Biochemist: The target is SCP2 sterol-binding domain-containing protein, from Myxococcota.
Target sequence: MSTPAEIFEKIAAKAAENPSEAHAVDAIFQFDITGDDGGTFVLNMKSDNGGNFLSREPNPNAVATITVDGADWSAMVAGELDPMQAFMGGKIKIDGDMTAAMKLPGLMKLAQ
Starting binder sequence: DLRGLPREEKMRRVRERLTEAYRDYQEEKRQASREERAEVIFDFADRVLDILDLVGEEEKREVFRLLKEVAREQQ

Predicted complex (target, then binder):
């Protein structure tokens, strides 16, 4: 099971290889990953972003902030934890634009 | 297009669509290989987004509430 940082680095690397898929989301998302391997991860998937897709600096322009434990995040990306069950069980907290957050499963596919 | 319907009927039809989508999602997930599971989740998210497009901004929070109810009822 990959660490949170490894997952986000893979997402960013894949976005850089095929930016049209990432830019289709056209939003900035902040992830506050809790636990020992956690921290702040910001994915900038804006269509006008020509630079880095991943940052560790909090971003006030993020449309949503997602808070989840690192083990749960890794399990969801691996297909071992049902995101709907995690959401209902309070394992995922979303502050901000929840409609925009519904686009996140496509981003998680990039880590496969 | 549900936008021309009274709110009560509109949200009833939204619940029906969410129920069908979630039921299909559970069945597809049961049938999917490990490699296919991420695509099944992505497809479900897209169906929810399609449903969100059928209502106004003021009703979107209620759609997410209904989705949680539908998912809880089918556990």
């Amino acid at each position: 099971m990959s660490t949170p940082a490894e997952i986000f680095e893979k997402i960013a690397a894949k976005a850089a290889e095929n930016p049209s898929e990432a830019h289709a989301v056209d939003a900035i998302f902040q992830f506050d990953i809790t636990g020992d391997d956690g921290g702040t991860f910001v994915l900038n998937m804006k269509s006008d972003n020509g630079g880095n897709f991943l940052s560790r600096e909090p971003n006030p322009n993020a449309v949503a902030t997602i808070t989840v434990d690192g083990a749960d995040w890794s399990a969801m990306v691996a297909g071992e934890l049902d995101p709907m069950q995690a959401f209902m069980g309070g394992k995922i907290k979303i502050d901000g634009d929840m409609t925009a957050a519904m686009k996140l499963p496509g981003l998680m596919k990039l880590a496969q | 297009d549900l936008r021309g319907l009274p709110r009560e009927e509109k949200m009833r039809r939204v619940r029906e669509r969410l129920t069908e989508a979630y039921r299909d999602y559970q069945e597809e997930k049961r049938q999917a290989s490990r490699e296919e599971r991420a695509e099944v989740i992505f497809d479900f998210a897209d169906r929810v987004l399609d449903i969100l497009d059928l209502v106004g901004e003021e009703e979107k929070r209620e759609v997410f509430r209904l989705l949680k109810e539908v998912a809880r009822e089918q556990q």
Whether a mutation helps or hurts binding is, throughout, a computed judgement from how a structure prediction model scored the interface, and the structures are modelled too; nothing here is measured. First design: A38S on helix 2 with K60G on helix 3. What happens?

Structural biologist: It comes out behind the starting design in the prediction. A38 lies against the target's Q112, and K60 only grazes T99. With both changed, the model settles on no trustworthy pose, so the contacts can't explain the drop. One possible factor is glycine's flexibility, which can loosen a helix. The start remains the running best.

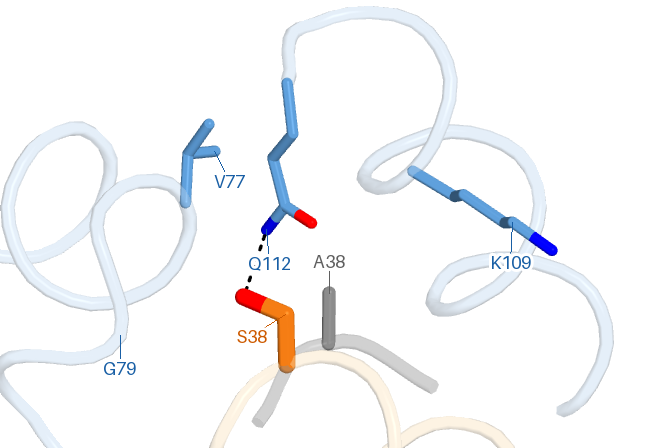
Close-up of A38S, with the old side chain gray, the new one orange and the target's V77, G79, K109 and Q112 blue. In every panel, a dashed line is a polar contact in that particular model; the description keeps to bonds found in a majority of the models.

Biochemist: Next, I41F alone, in the middle of helix 2.

Structural biologist: Predicted affinity is far higher, and F41 joins the running best. I41 already sits on the target's P83 and P105, and F41 keeps both. The likely gain is a larger, aromatic surface against two prolines. Nearby, R34 now also touches G79 and L49 reaches K103, while A71 loses M84.

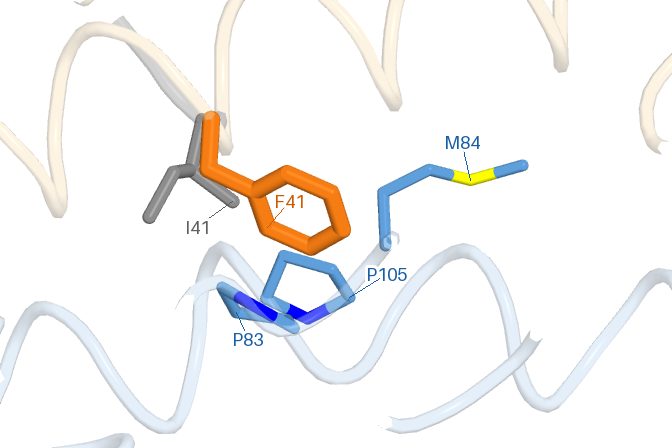
Close-up of I41F with the target's P83, M84 and P105.

Biochemist: Now three together: R37W and F41V on helix 2, K60S on helix 3.

Structural biologist: This design underperforms the running best in silico, so F41 and R37 stay. R37 hydrogen-bonds to the backbone of the target's G79; W37 gives that up but spreads over G79, D82 and P83. V41 still meets P83 and P105, though with less surface, which may be part of the cost. S60, like K60, only grazes T99. The three effects can't be separated.

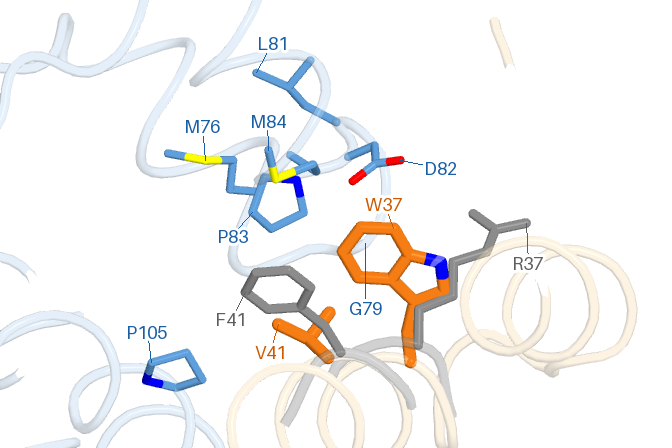
Close-up of R37W and F41V with the target's M76, G79, L81, D82, P83, M84 and P105.

Biochemist: R34S, F44I and A45M, all on helix 2?

Structural biologist: The prediction puts it far behind, and the running best is unchanged. R34 forms a salt bridge with the target's E80, A45 rests on P105, and F44 is at the edge of M84. The variant has no dependable pose, so its new contacts are unknown. Serine has no charge to offer E80, which probably hurts, but the other two mutations may share the blame.

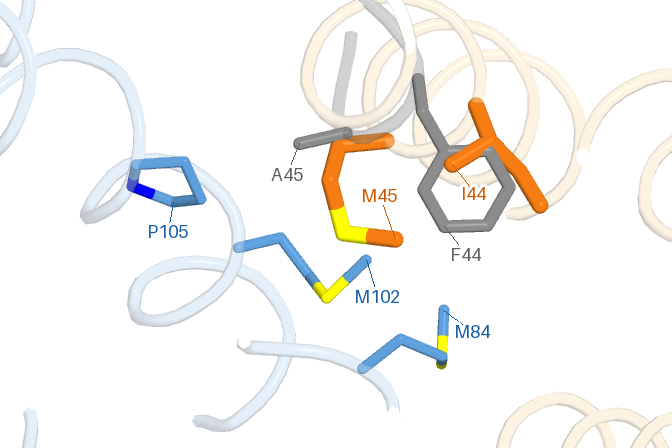
Close-up of A45M and F44I with the target's M84, M102 and P105.

Biochemist: Then E35P and F41Y on helix 2, with K68R on helix 3.

Structural biologist: It is predicted to diminish binding by a large margin, and is dropped. Y41 gains a hydrogen bond to the backbone of the target's G79 and touches D82, but leaves P105. P35 and R68 keep the old contacts, with Q112 and F87. Those contacts may not be the main story: proline inside a helix tends to disrupt it, so E35P is a plausible culprit, though not an isolated one.

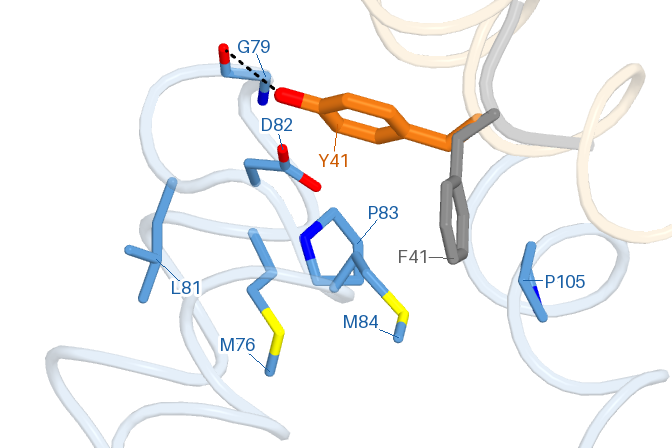
Close-up of F41Y with the target's M76, G79, L81, D82, P83, M84 and P105.

Biochemist: R37M and A38M on helix 2, plus R61E on helix 3.

Structural biologist: This one outperforms the running best in silico and replaces it. M37 loses the hydrogen bond but still lies on the target's G79. M38 trades K109 for V77 and M108 while keeping Q112, and a long, greasy side chain plausibly suits that patch better than alanine's short one. Residue 61 has no steady contact before or after, so its share is unclear.

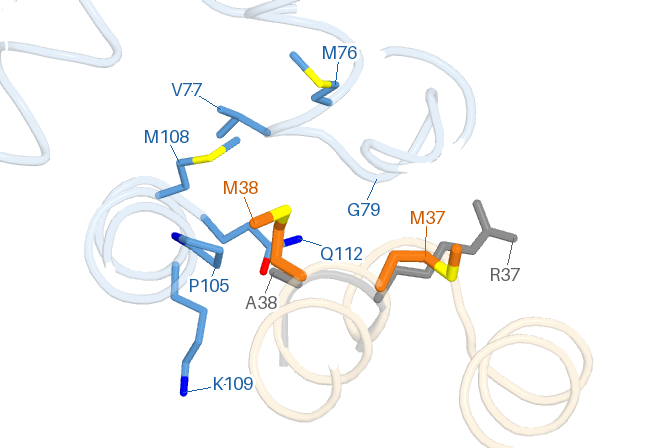
Close-up of A38M and R37M with the target's M76, V77, G79, P105, M108, K109 and Q112.

Biochemist: On that design, A45G and L49M, both on helix 2?

Structural biologist: Predicted affinity is lower, and the running best stands. G45 lets go of the target's P105 and only skims M102, while M49 keeps L49's contact with M102. Losing alanine's methyl group, and some helix stability with it, may explain the drop, but the pair was not split.

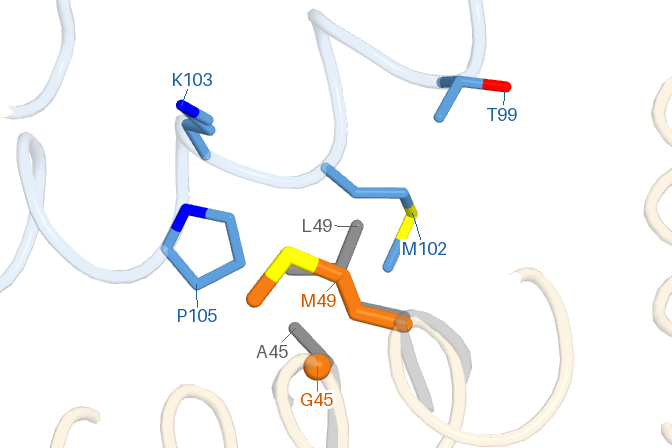
Close-up of L49M and A45G with the target's T99, M102, K103 and P105.

Biochemist: L49Y and L52N on helix 2, with K68I on helix 3.

Structural biologist: The prediction hardly moves, so the running best is kept. Y49 still covers the target's M102 and adds a hydrogen bond to its backbone. N52 swaps T99 for M102, and I68 holds F87 but releases M88. Gains and losses may simply cancel.

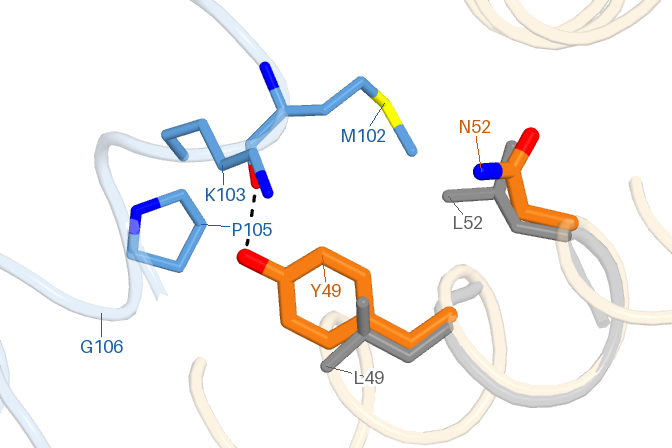
Close-up of L49Y and L52N, the old binder laid onto the new pose, with the target's M102, K103, P105 and G106.

Biochemist: L49I on helix 2 and A71Y on helix 3?

Structural biologist: Level with the running best in the prediction, so nothing is carried forward. I49 stays on the target's M102, as one hydrophobic residue for another might. Y71 adds M84 to A71's contact with M88, but elsewhere Y22 loses its hydrogen bond to Q85 and Y25 leaves M84.

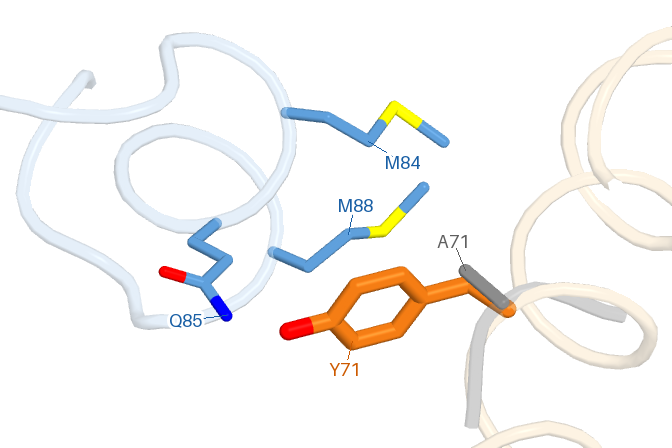
Close-up of A71Y with the target's M84, Q85 and M88.

Biochemist: Three neighbours on helix 2: F41L, F42G and F44H.

Structural biologist: The design comes out behind in the prediction and is set aside. L41 holds the target's P83 and P105 and adds M84, and H44 keeps M84. G42 is the visible loss: F42 covers P105, G106 and K109, while glycine, with no side chain, barely reaches P105. That is the likeliest cause, though the mutations came together.

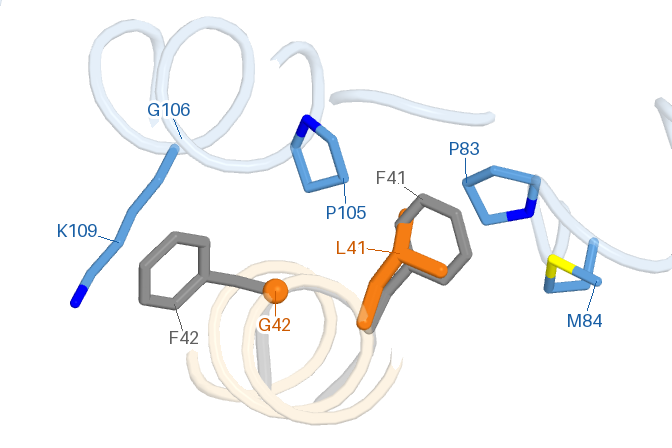
Close-up of F41L and F42G with the target's P83, M84, P105, G106 and K109.

Biochemist: F41S on helix 2, with F64V and A71S on helix 3.

Structural biologist: It is predicted to boost binding and becomes the running best. S41 still touches the target's P83 and P105, and now hydrogen-bonds to D82 and to the backbone of M84. Those polar partners may repay the lost aromatic surface. V64 keeps M98, gives up T99 and M102, and gains F87; S71 stays on M88. The credit can't be divided yet.

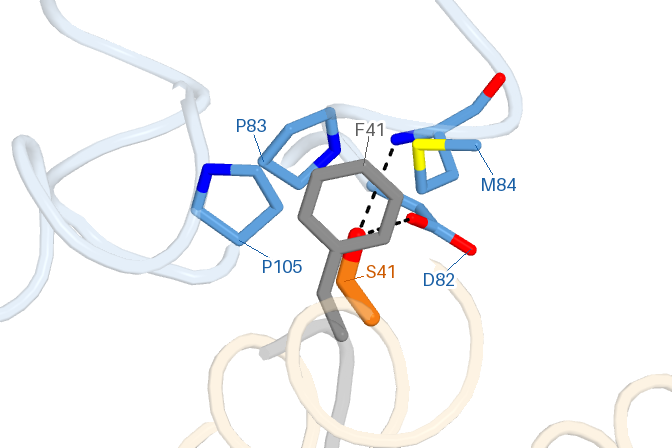
Close-up of F41S with the target's D82, P83, M84 and P105.

Biochemist: Q26A on helix 1 and K68I on helix 3?

Structural biologist: Ahead again in the prediction, so both mutations are carried forward. Q26 only grazes the target's Q85, and A26 has no steady contact. I68 stays on F87 but drops M88; a hydrophobic side chain may suit the aromatic F87 better than a charged one. Yet K68I made no clear difference in its earlier combination, so doubt remains.

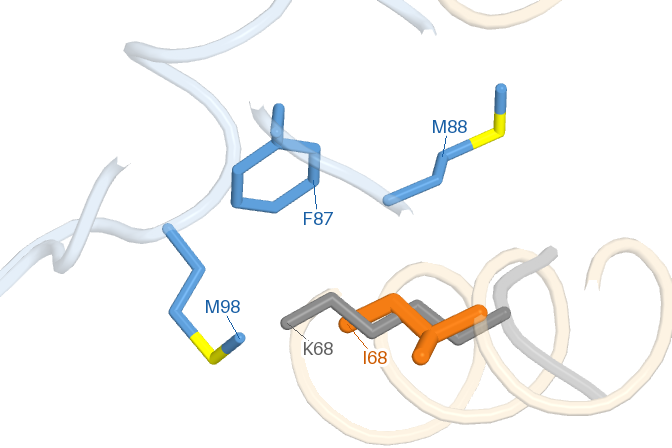
Close-up of K68I with the target's F87, M88 and M98.

Biochemist: R34N, F42Y and A45V, all on helix 2.

Structural biologist: Predicted affinity is far lower, and the running best stays. N34 loses all steady contact, including R34's salt bridge with the target's E80. Y42 leaves G106 but hydrogen-bonds to Q112, and V45 gives up M102. The lost charge pairing is a reasonable suspect, since the other design lacking R34 also fell far behind, but each time other mutations came along.

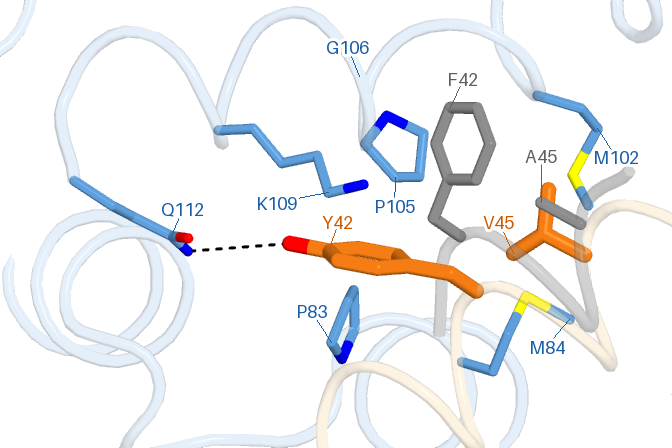
Close-up of F42Y and A45V with the target's P83, M84, M102, P105, G106, K109 and Q112.

Biochemist: M38L and S41I, again on helix 2?

Structural biologist: The design underperforms badly in silico and is not kept. L38 holds only the target's K109, where M38 also spans P83, P105, M108 and Q112. I41 touches D82, P83, M84 and P105 but cannot make serine's side-chain hydrogen bonds. Either loss could matter.

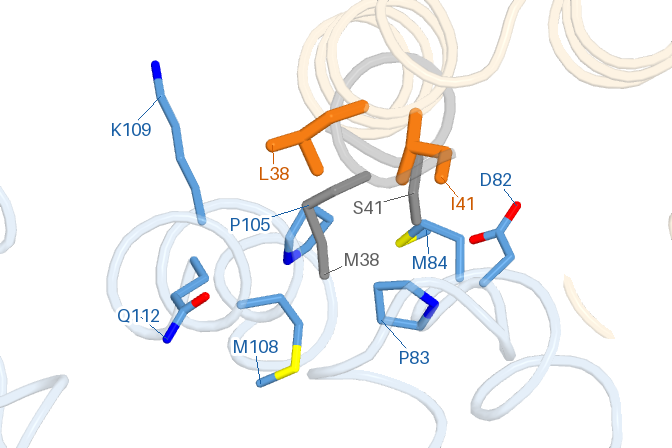
Close-up of S41I and M38L with the target's D82, P83, M84, P105, M108, K109 and Q112.

Biochemist: K29F on helix 1, with F42T and F44I on helix 2.

Structural biologist: Behind the running best in the prediction, so it goes no further. F29 rests on the target's D82 and Q85 but loses K29's salt bridge with D82. T42 barely reaches P105 and G106, and I44 keeps M84 but not M88. Less charge pairing and less hydrophobic cover both fit the drop.

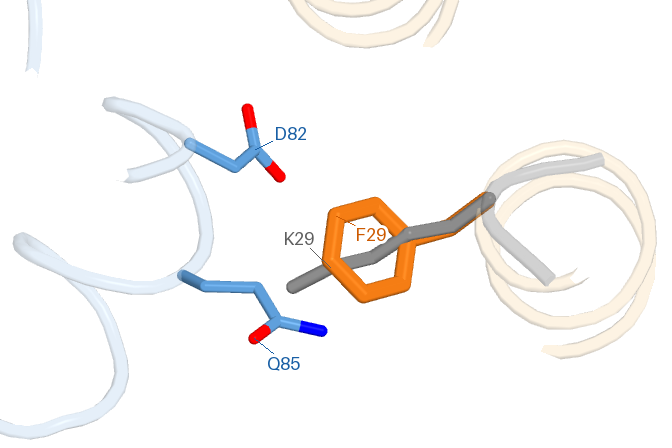
Close-up of K29F with the target's D82 and Q85.

Biochemist: A26M on helix 1, R72E on helix 3, and Q75N in the loop at the end?

Structural biologist: No real change is predicted, and the running best is kept. M26 and N75 only skim the target's Q85, and E72 loses R72's faint touch on M88. Such marginal positions probably have little to give.

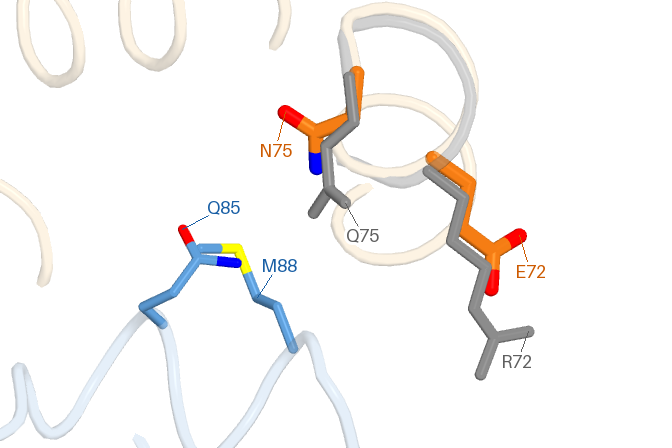
Close-up of Q75N and R72E with the target's Q85 and M88.

Biochemist: S41E by itself.

Structural biologist: It falls far behind in the prediction, and S41 stays. The model gives no reliable pose, so the new contacts are unknown. Still, S41 sits beside the target's D82, and a second negative charge there would be expected to repel it.

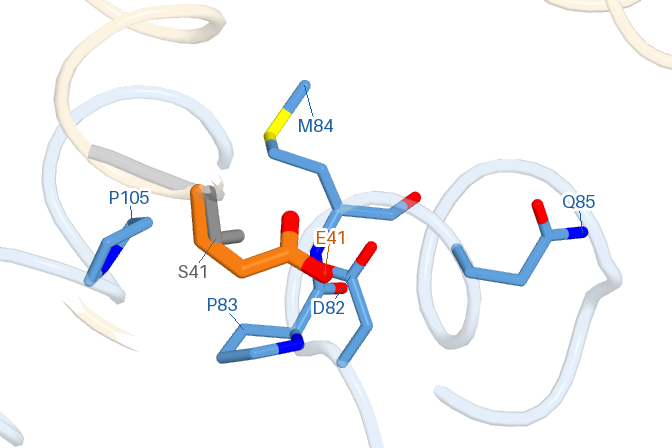
Close-up of S41E, the variant laid onto the earlier design's pose, with the target's D82, P83, M84, Q85 and P105.

Biochemist: And F42I alone?

Structural biologist: On a par with the running best in the prediction, which therefore stands. I42 keeps the target's P105, G106 and K109, though A45 loses P105. Hydrophobic bulk seems to matter here more than an aromatic ring.

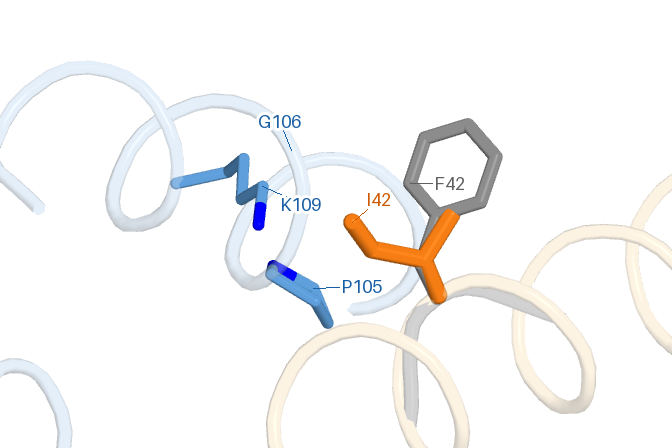
Close-up of F42I with the target's P105, G106 and K109.

Biochemist: S41I on helix 2 with V64F on helix 3?

Structural biologist: Predicted affinity is much lower, so neither is kept. F64 retains all of V64's contacts: the target's F87, M98, T99 and M102. I41 again loses the hydrogen bonds to D82 and the backbone of M84, the likelier cause.

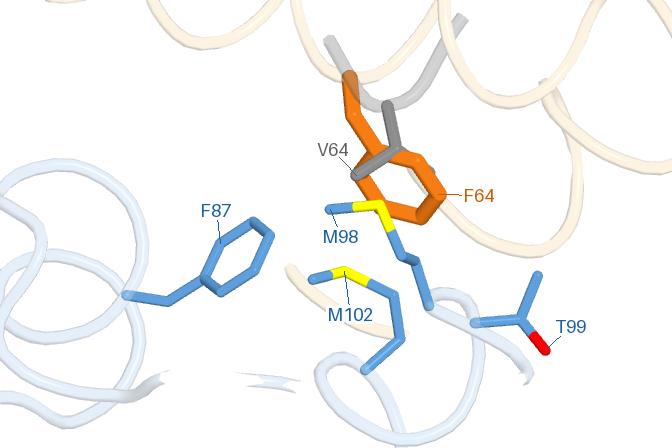
Close-up of V64F with the target's F87, M98, T99 and M102.

Biochemist: So which design is the best overall?

Structural biologist: The one that added Q26A and K68I; nothing tried after it comes out ahead. Its predicted affinity is far higher than the start's.
Final binder sequence: DLRGLPREEKMRRVRERLTEAYRDYAEEKRQASREEMMEVSFDFADRVLDILDLVGEEEKEEVVRLLIEVSREQQ

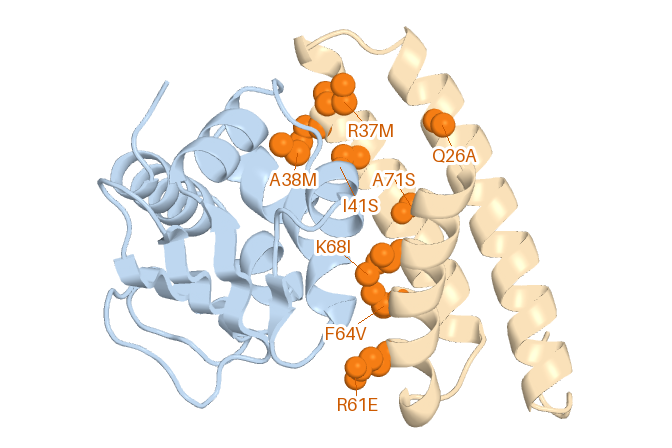
The whole final complex, target pale blue and binder pale orange, with the side chains that differ from the start as orange spheres.

Biochemist: What does this target want from a binder?

Structural biologist: The predictions favor helix 2 as the core of the interface, with helices 1 and 3 in support. Position 41 teaches most. Phenylalanine beats isoleucine there, but serine, hydrogen-bonding to the target's D82 and the backbone of M84, belongs to the best design. Avoid glutamate there; returning to isoleucine fell far behind in both combinations tried.

Position 42 wants hydrophobic bulk over P105, G106 and K109: isoleucine matches phenylalanine, while glycine and threonine appeared only in weaker designs. Position 38 seems to favor methionine, and alanine is the safest choice at 45, though neither was tested alone.

For charge, keep R34 facing E80 and K29 facing D82; every design that lost either one fell behind, always with other mutations present. On helix 3, modest hydrophobic residues such as V64 and I68 suit the surface around F87 and M98, with less certainty about each one's share. Avoid proline within helix 2, and expect little from the edge positions 26, 72 and 75.